User: A phenylalanine on one helix marks this site on a bacterial thioesterase domain-containing protein. How does a 67-residue minibinder sit against it?

Target: MDEFPENAVEMINELLGGFNKSMGLHFVKAAPNEFIAEIEINERHLQPYGIVHGGVYSGMIETLCSTGAALNVFSEGKSAVGLENTTSFLRAVRSGTLRCTARPVLTGRRSHVWEAQVTDDRDRLVATGRVRLMVLEPGSEADGITVELNRNSER

Starting binder: SRKRIIKPVLSFQVPADGVTLADVEAEAERLAEELSRPNAPVKVLAVWKRRGYWTAVMVRYIIEDVD

Here is the predicted structure of the unmutated complex.
Amino acid sequence: MDEFPENAVEMINELLGGFNKSMGLHFVKAAPNEFIAEIEINERHLQPYGIVHGGVYSGMIETLCSTGAALNVFSEGKSAVGLENTTSFLRAVRSGTLRCTARPVLTGRRSHVWEAQVTDDRDRLVATGRVRLMVLEPGSEADGITVELNRNSER
Amino acid sequence: SRKRIIKPVLSFQVPADGVTLADVEAEAERLAEELSRPNAPVKVLAVWKRRGYWTAVMVRYIIEDVD
Repeated sequence: MDEFPENAVEMINELLGGFNKSMGLHFVKAAPNEFIAEIEINERHLQPYGIVHGGVYSGMIETLCSTGAALNVFSEGKSAVGLENTTSFLRAVRSGTLRCTARPVLTGRRSHVWEAQVTDDRDRLVATGRVRLMVLEPGSEADGITVELNRNSER
Repeated sequence: SRKRIIKPVLSFQVPADGVTLADVEAEAERLAEELSRPNAPVKVLAVWKRRGYWTAVMVRYIIEDVD
């Protein structure tokens, strides 16, 4: 059974930073086949006409799809980077909470495709998208770090 | 004074064959201690087993005063 750690949501939220922290993105579910996160809308999310900026939707979708892909390959020492993000904006939103749900479409050895939907407080679909990601082989993340484990449990 | 935490990600993976949770936790704690610096300790955030590998994730906390 493939499982994430019991504290996967806490781990992801602890590691959020930069752009995602500035958007106020907060994950509420993390499972191999489904990631869910939310944003409470405030002025920093609004474009000049007072509706949520398209970049917020694209950013949510990118982050959930990228996080989903990355965490799914992480135990193999692999990572994932986005190659293409296609987001459709379906409904204007001015306030409330946005919820993004991401699920894998294709999880290949070299690439992933994930899709996501964003809903508002009334569960109306306000944006959808897909992200194509490249799976990267183990890099130099372990350079300068020595892991000293024996093959036997004789320690 | 207040403290701000900045958390870079550090991780490692090892094959699970012949390796227990306790082995991985001990190694992660050893590395966390080795990598820790004053005002920038490293802590073990999560350890789990998946697809024949143990994974450990460690984070560095950078403590700064904010006013």

Model: Every structure and binding effect here comes from computation, with nothing measured. The binder's three strands cover the target's Phe74, Met11 and Leu15, while two binder arginines reach the target's acidic Asp2 and Glu76.

User: What does F12G+Q13L do in the binder's first strand?

Model: Phe12 has no lasting target contact; Gln13 hydrogen-bonds to the target's Phe74 backbone and rests against Ser75. The pair is predicted to impair binding, and no reliable pose emerges. Leucine cannot make that side-chain bond, and glycine may loosen the strand.

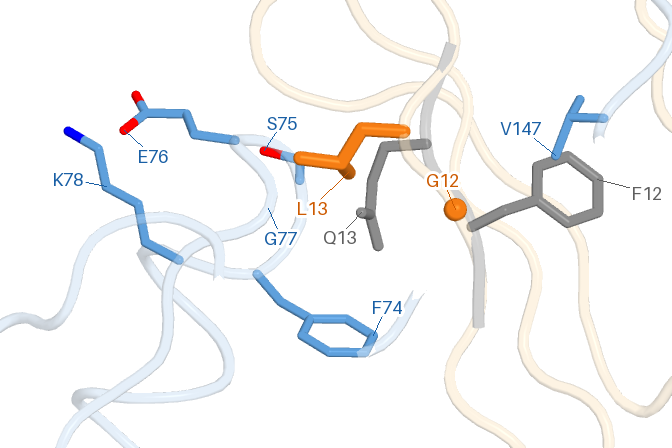
F12G+Q13L, overlaid on the earlier pose near the target's Phe74 and Ser75, with old side chains gray, new ones orange and target residues blue. Throughout, dashed lines are the polar contacts of just the one model drawn; some don't hold up in repeat predictions, and the text doesn't count them.

User: And E27L+R51N, from the same start?

Model: The binder's helical Glu27 makes no steady contact, while its loop residue Arg51 forms salt bridges with the target's Asp2 and Glu76. This round is predicted to impair binding severely. The pose becomes uncertain, perhaps because neutral asparagine cannot pair with those charges.

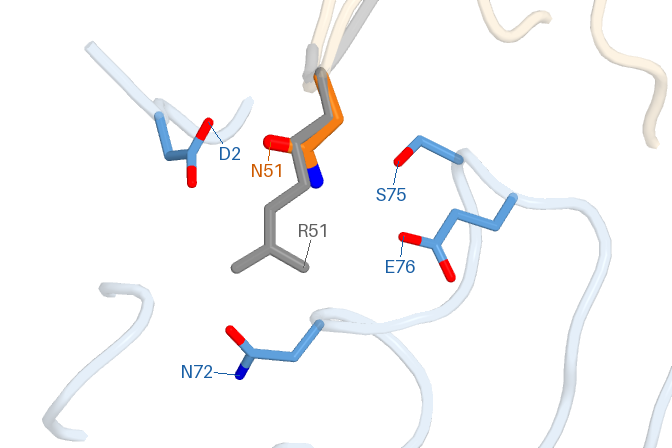
R51N, overlaid on the earlier pose beside the target's Asp2 and Glu76.

User: How about Q13N+R50W?

Model: Besides shortening Gln13, this replaces the second strand's Arg50, which contacts the target's Asp2, Phe4 and Asn72. Predicted binding is essentially unchanged, so the starting design stays. In a shifted pose, Asn13 keeps only the target's Ser75, while Trp50 lies against its Asp2, Glu3, Phe4, Pro32 and Ser75. Broader packing may offset the lost polar bonds.

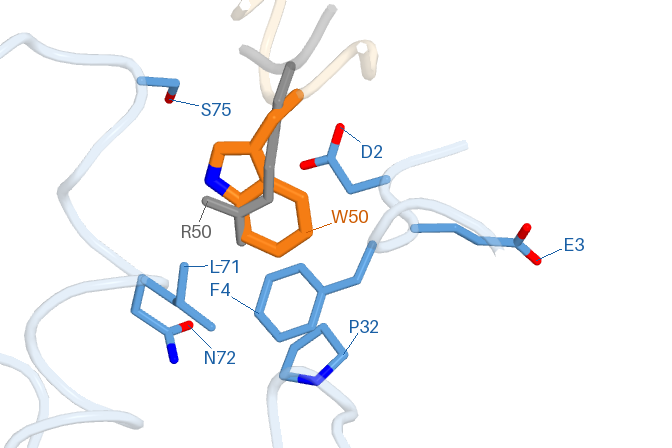
R50W among the target's Asp2, Glu3, Phe4, Pro32 and Ser75.

User: What comes of D23S+L45F?

Model: Asp23, in the binder's helix, has no regular partner. Leu45, in its second strand, nestles against the target's Met11, Glu14 and Leu15, with a backbone hydrogen bond to Asn7. A large impairment of binding is predicted, with no dependable pose. The aromatic ring may be too bulky here.

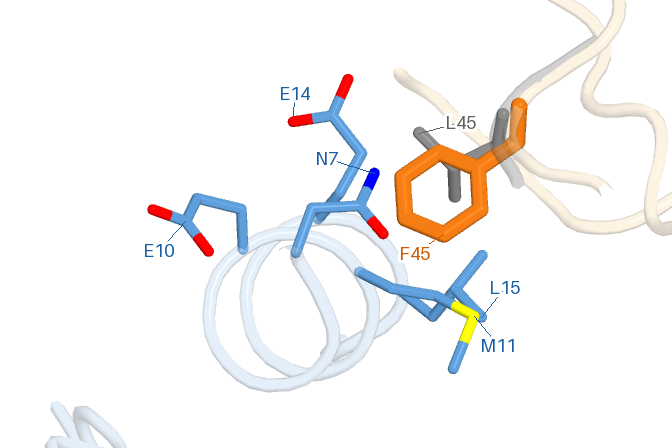
L45F, overlaid on the earlier pose by the target's Met11, Glu14 and Leu15.

User: And R50N+V57W?

Model: Arg50 pairs with the target's Asp2, and the third strand's Val57 sits against the target's Met11 and Phe74. Together the substitutions are predicted to impair binding. No trustworthy pose results; tryptophan could crowd the interface, and asparagine lacks arginine's reach and charge.

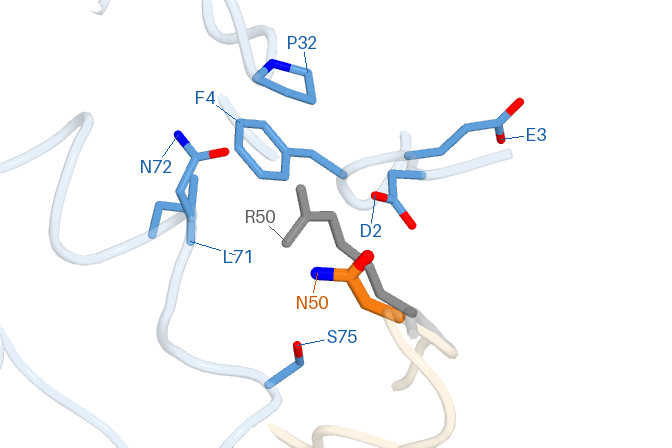
R50N, overlaid on the earlier pose near the target's Asp2, Phe4 and Asn72.

User: Does K7R+T20N matter?

Model: Lys7, in the first strand, grazes the target's Glu14 and Leu15; the loop's Thr20 has no steady partner. Binding is predicted to stay about level, and neither substitution is kept. Neither new residue holds a target contact, and arginine preserves the charge, which may explain the indifference.

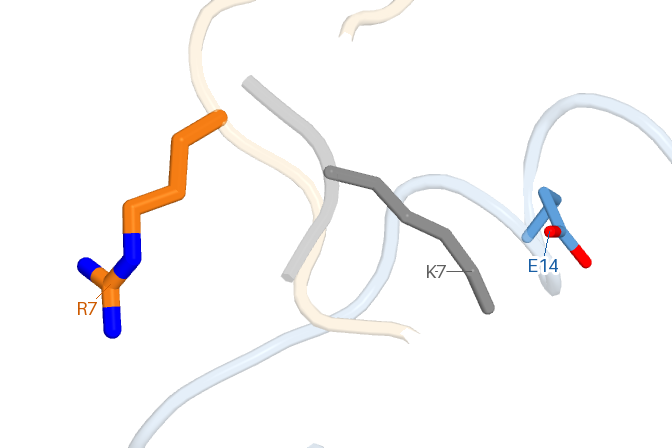
K7R near the target's Glu14.

User: What about K7E+S11E?

Model: This changes Lys7 along with its strand-mate Ser11, which lies against the target's Phe74. It is predicted to impair binding and leaves the pose unresolved. Glutamate might repel the target's Glu14 from position 7, or sit poorly against the aromatic ring from position 11.

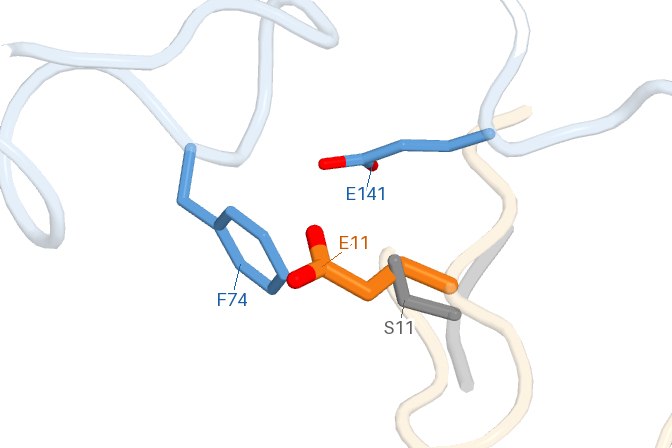
S11E, overlaid on the earlier pose near the target's Phe74 and Glu141.

User: And E27V+R30Y in the binder's helix?

Model: Neither Glu27 nor Arg30 touches the target consistently. The combination is predicted to impair binding sharply, with no convincing pose. Interface contacts do not explain this, though valine is a poor helix former.

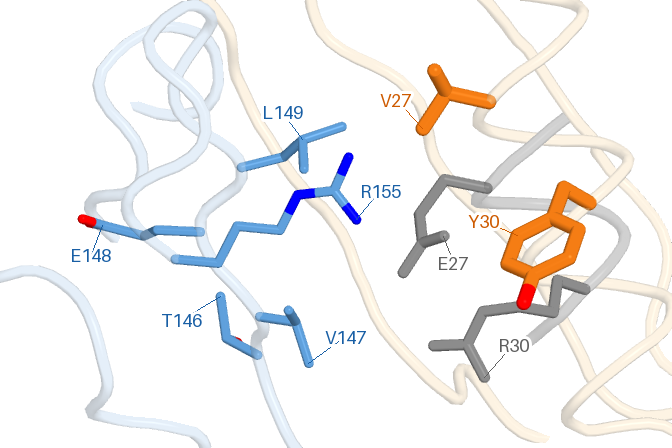
E27V+R30Y near the target's Val147, Glu148 and Leu149.

User: How does V9M+A46S fare?

Model: The first strand's Val9 touches the target's Leu15, and the second strand's Ala46 brushes its Asn7 and Met11. This round is predicted to improve binding greatly, giving the best design so far. The pose shifts: Met9 spans the target's Leu15 and Phe74, while Ser46 hydrogen-bonds to its Asn7 and rests on Met11. Longer hydrophobic reach and the added hydroxyl could both contribute.

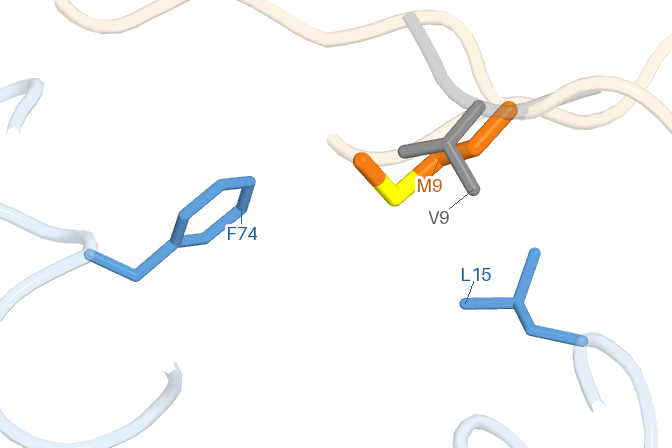
V9M beside the target's Leu15 and Phe74.

User: Building on that, what does M9Q+V19I do?

Model: Met9 bridges the target's Leu15 and Phe74, and the binder's loop residue Val19 touches the target's Leu149. The pair is predicted to impair binding heavily. Ile19 keeps its contact, but Gln9 loses Phe74, suggesting that a polar amide suits this oily patch poorly.

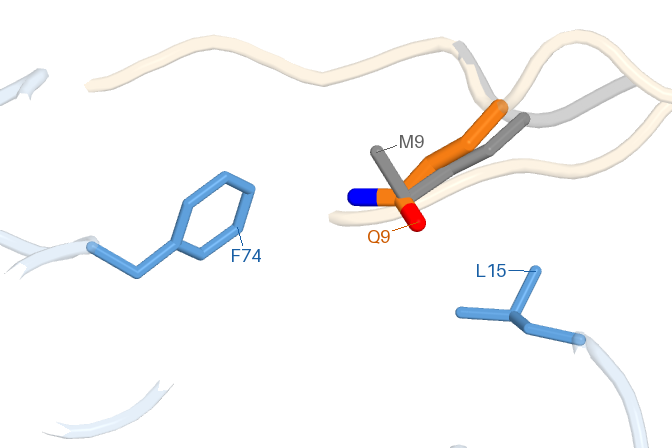
M9Q beside the target's Leu15 and Phe74.

User: And D17E+T55S?

Model: Asp17, in a binder loop, has no stable contact; Thr55, in the third strand, meets the target's Phe74. The model predicts improved binding, so both carry forward. Ser55 still touches Phe74, Glu17 remains free, and the binder's Ser46 gains the target's Pro5. Removing a methyl may ease the fit, but the contacts say little.

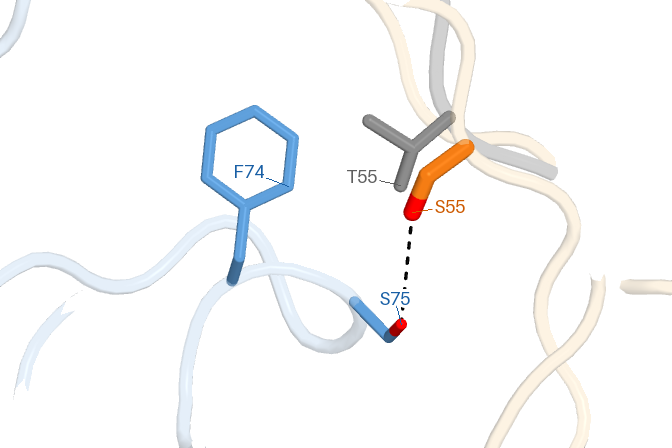
T55S near the target's Phe74 and Ser75.

User: What happens with K7H+F12A?

Model: In the best design so far, Lys7 hydrogen-bonds to the target's Glu14 backbone and Phe12 leans on its Val147 and Leu149. These substitutions are predicted to impair binding markedly. His7 loses the bond, and Ala12 keeps its partners with much less surface; either could be responsible.

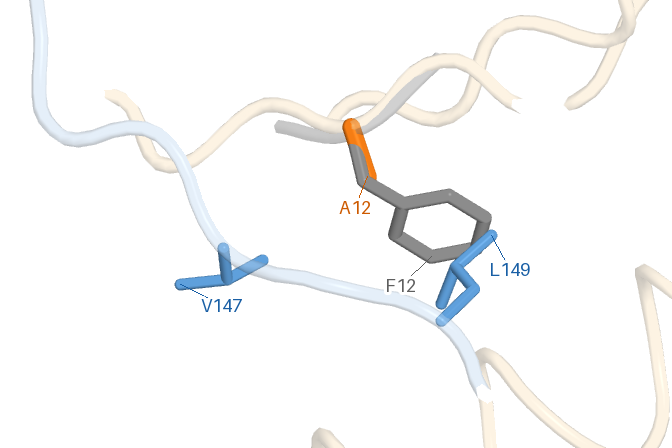
F12A beside the target's Val147 and Leu149.

User: How about P8Q+L21E?

Model: Neither the first strand's Pro8 nor the helix's Leu21 has a persistent target contact. The change is predicted to improve binding and joins the best design so far. The new residues also stay clear of the target, but the binder's Lys7 gains a hydrogen bond to the target's Leu16 backbone. Replacing proline may let the strand settle, an indirect effect at most.

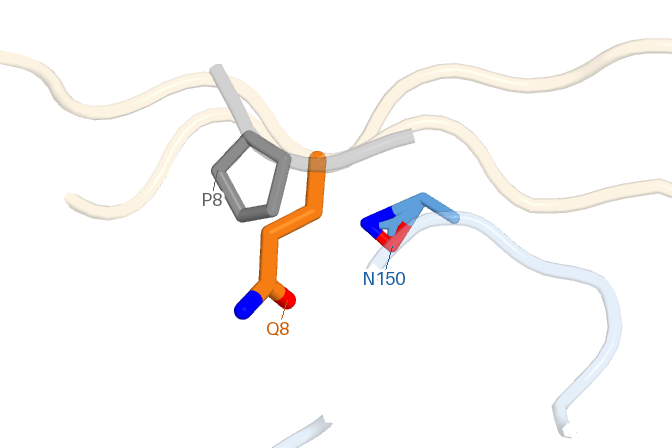
P8Q near the target's Asn150.

User: And L10M+Q13T?

Model: Leu10, in the first strand, lacks a steady partner. Gln13 bonds to the target's Phe74 backbone and now touches both Ser75 and Gly77. The prediction is impaired binding. Met10 reaches the target's Ile145, but Thr13 retains only Ser75, and the binder's Met9 loses Phe74. Weaker coverage around that ring is a plausible cause.

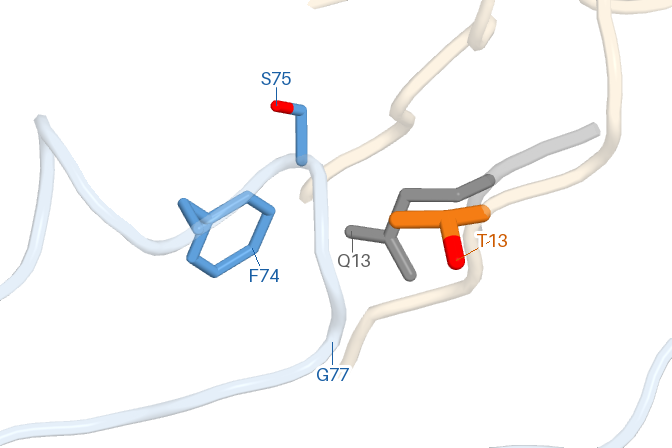
Q13T beside the target's Phe74, Ser75 and Gly77.

User: What does M9F+F12Y bring?

Model: Met9 still spans the target's Leu15 and Phe74, while Phe12 now has no consistent contact. This pair is predicted to impair binding substantially. Phe9 keeps both partners and adds the target's Asp143, Tyr12 skims its Leu149, and the binder's Lys7 loses its bond to the target's Leu16. A rigid ring may fit less well than flexible methionine, though the contacts cannot settle it.

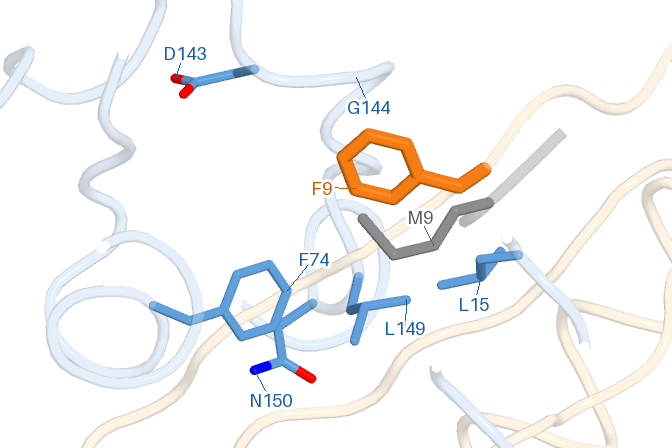
M9F among the target's Leu15, Phe74 and Asp143.

User: And L45I+E64P?

Model: Leu45 covers the target's Met11, Glu14 and Leu15; Glu64, in the third strand, has no fixed partner. Binding is predicted to be impaired. Ile45 keeps the target's Met11 and the backbone bond to Asn7, but loses Glu14 and Leu15. Leucine's particular shape seems to matter, although Pro64, still without contacts, could disturb its strand.

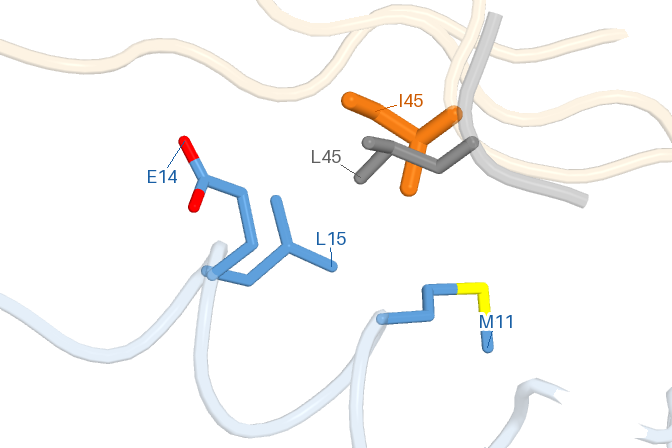
L45I by the target's Met11, Glu14 and Leu15.

User: What follows from S46D+K49G in the second strand?

Model: Ser46 bonds to the target's Asn7 and touches Met11, while Lys49 only grazes the target's Glu3. The round is predicted to impair binding strongly. Asp46 keeps both contacts and adds the target's Pro5, Gly49 has none, and the binder's Leu45 loses its backbone bond to Asn7. A charge beside nonpolar residues, or a floppier strand, could account for it.

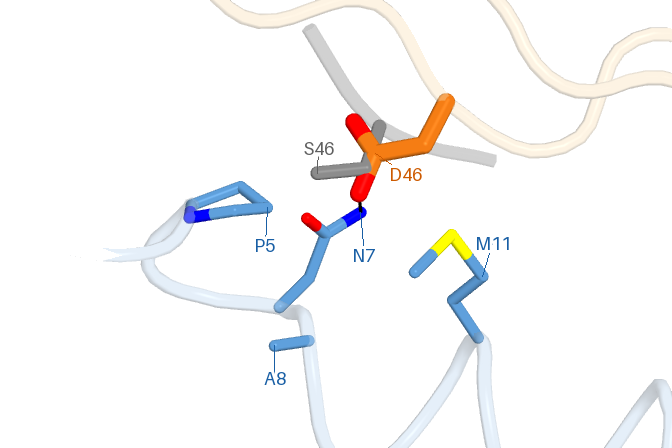
S46D among the target's Pro5, Asn7 and Met11.

User: And Q13I+V57E?

Model: Gln13 bonds to the target's Phe74 backbone, and Val57 fits against the target's Met11 and Phe74. Here the predicted impairment of binding is large, and no credible pose remains. Glutamate would probably bury a charge in the hydrophobic center, while isoleucine cannot supply glutamine's bond.

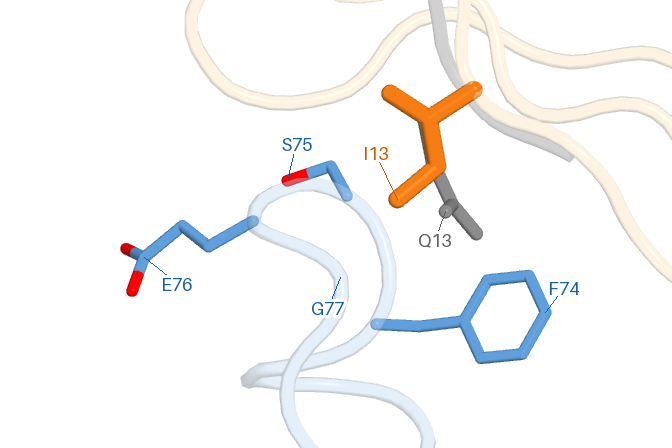
Q13I, overlaid on the earlier pose near the target's Phe74, Ser75 and Gly77.

User: Which design comes out best overall?

Model: The one carrying P8Q+V9M+D17E+L21E+A46S+T55S, which is predicted to improve binding greatly over the start, with a confidently modelled interface.

Final binder: SRKRIIKQMLSFQVPAEGVTEADVEAEAERLAEELSRPNAPVKVLSVWKRRGYWSAVMVRYIIEDVD

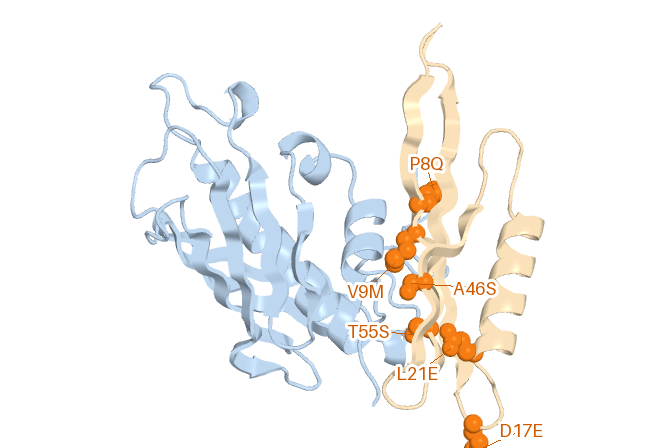
The final complex, with the target pale blue, the binder pale orange and the side chains changed from the start as orange spheres.

User: So what does this target want from a binder?

Model: The predictions favor close hydrophobic coverage of the target's Met11, Leu15 and Phe74. The binder supplies it with flexible Met9, Leu45, aromatic Trp48 and compact Val57 and Val59, with small serines at 11 and 55 beside the ring.

Around that center, they favor polar binder residues: Ser46 for the target's Asn7, Gln13 for its Phe74 backbone, Lys7 for its Glu14 and Leu16 backbones, Tyr61 for Glu14, and Arg50 and Arg51 near Asp2. Tryptophan at 50 and asparagine at 13 appear tolerable together.

They disfavor acidic residues at binder positions 11, 46 and 57, larger rings at 9, 45 and 57, glutamine at 9, isoleucine at 45, and glycine in the strands. Because the substitutions all come in pairs, each single-position preference remains an inference.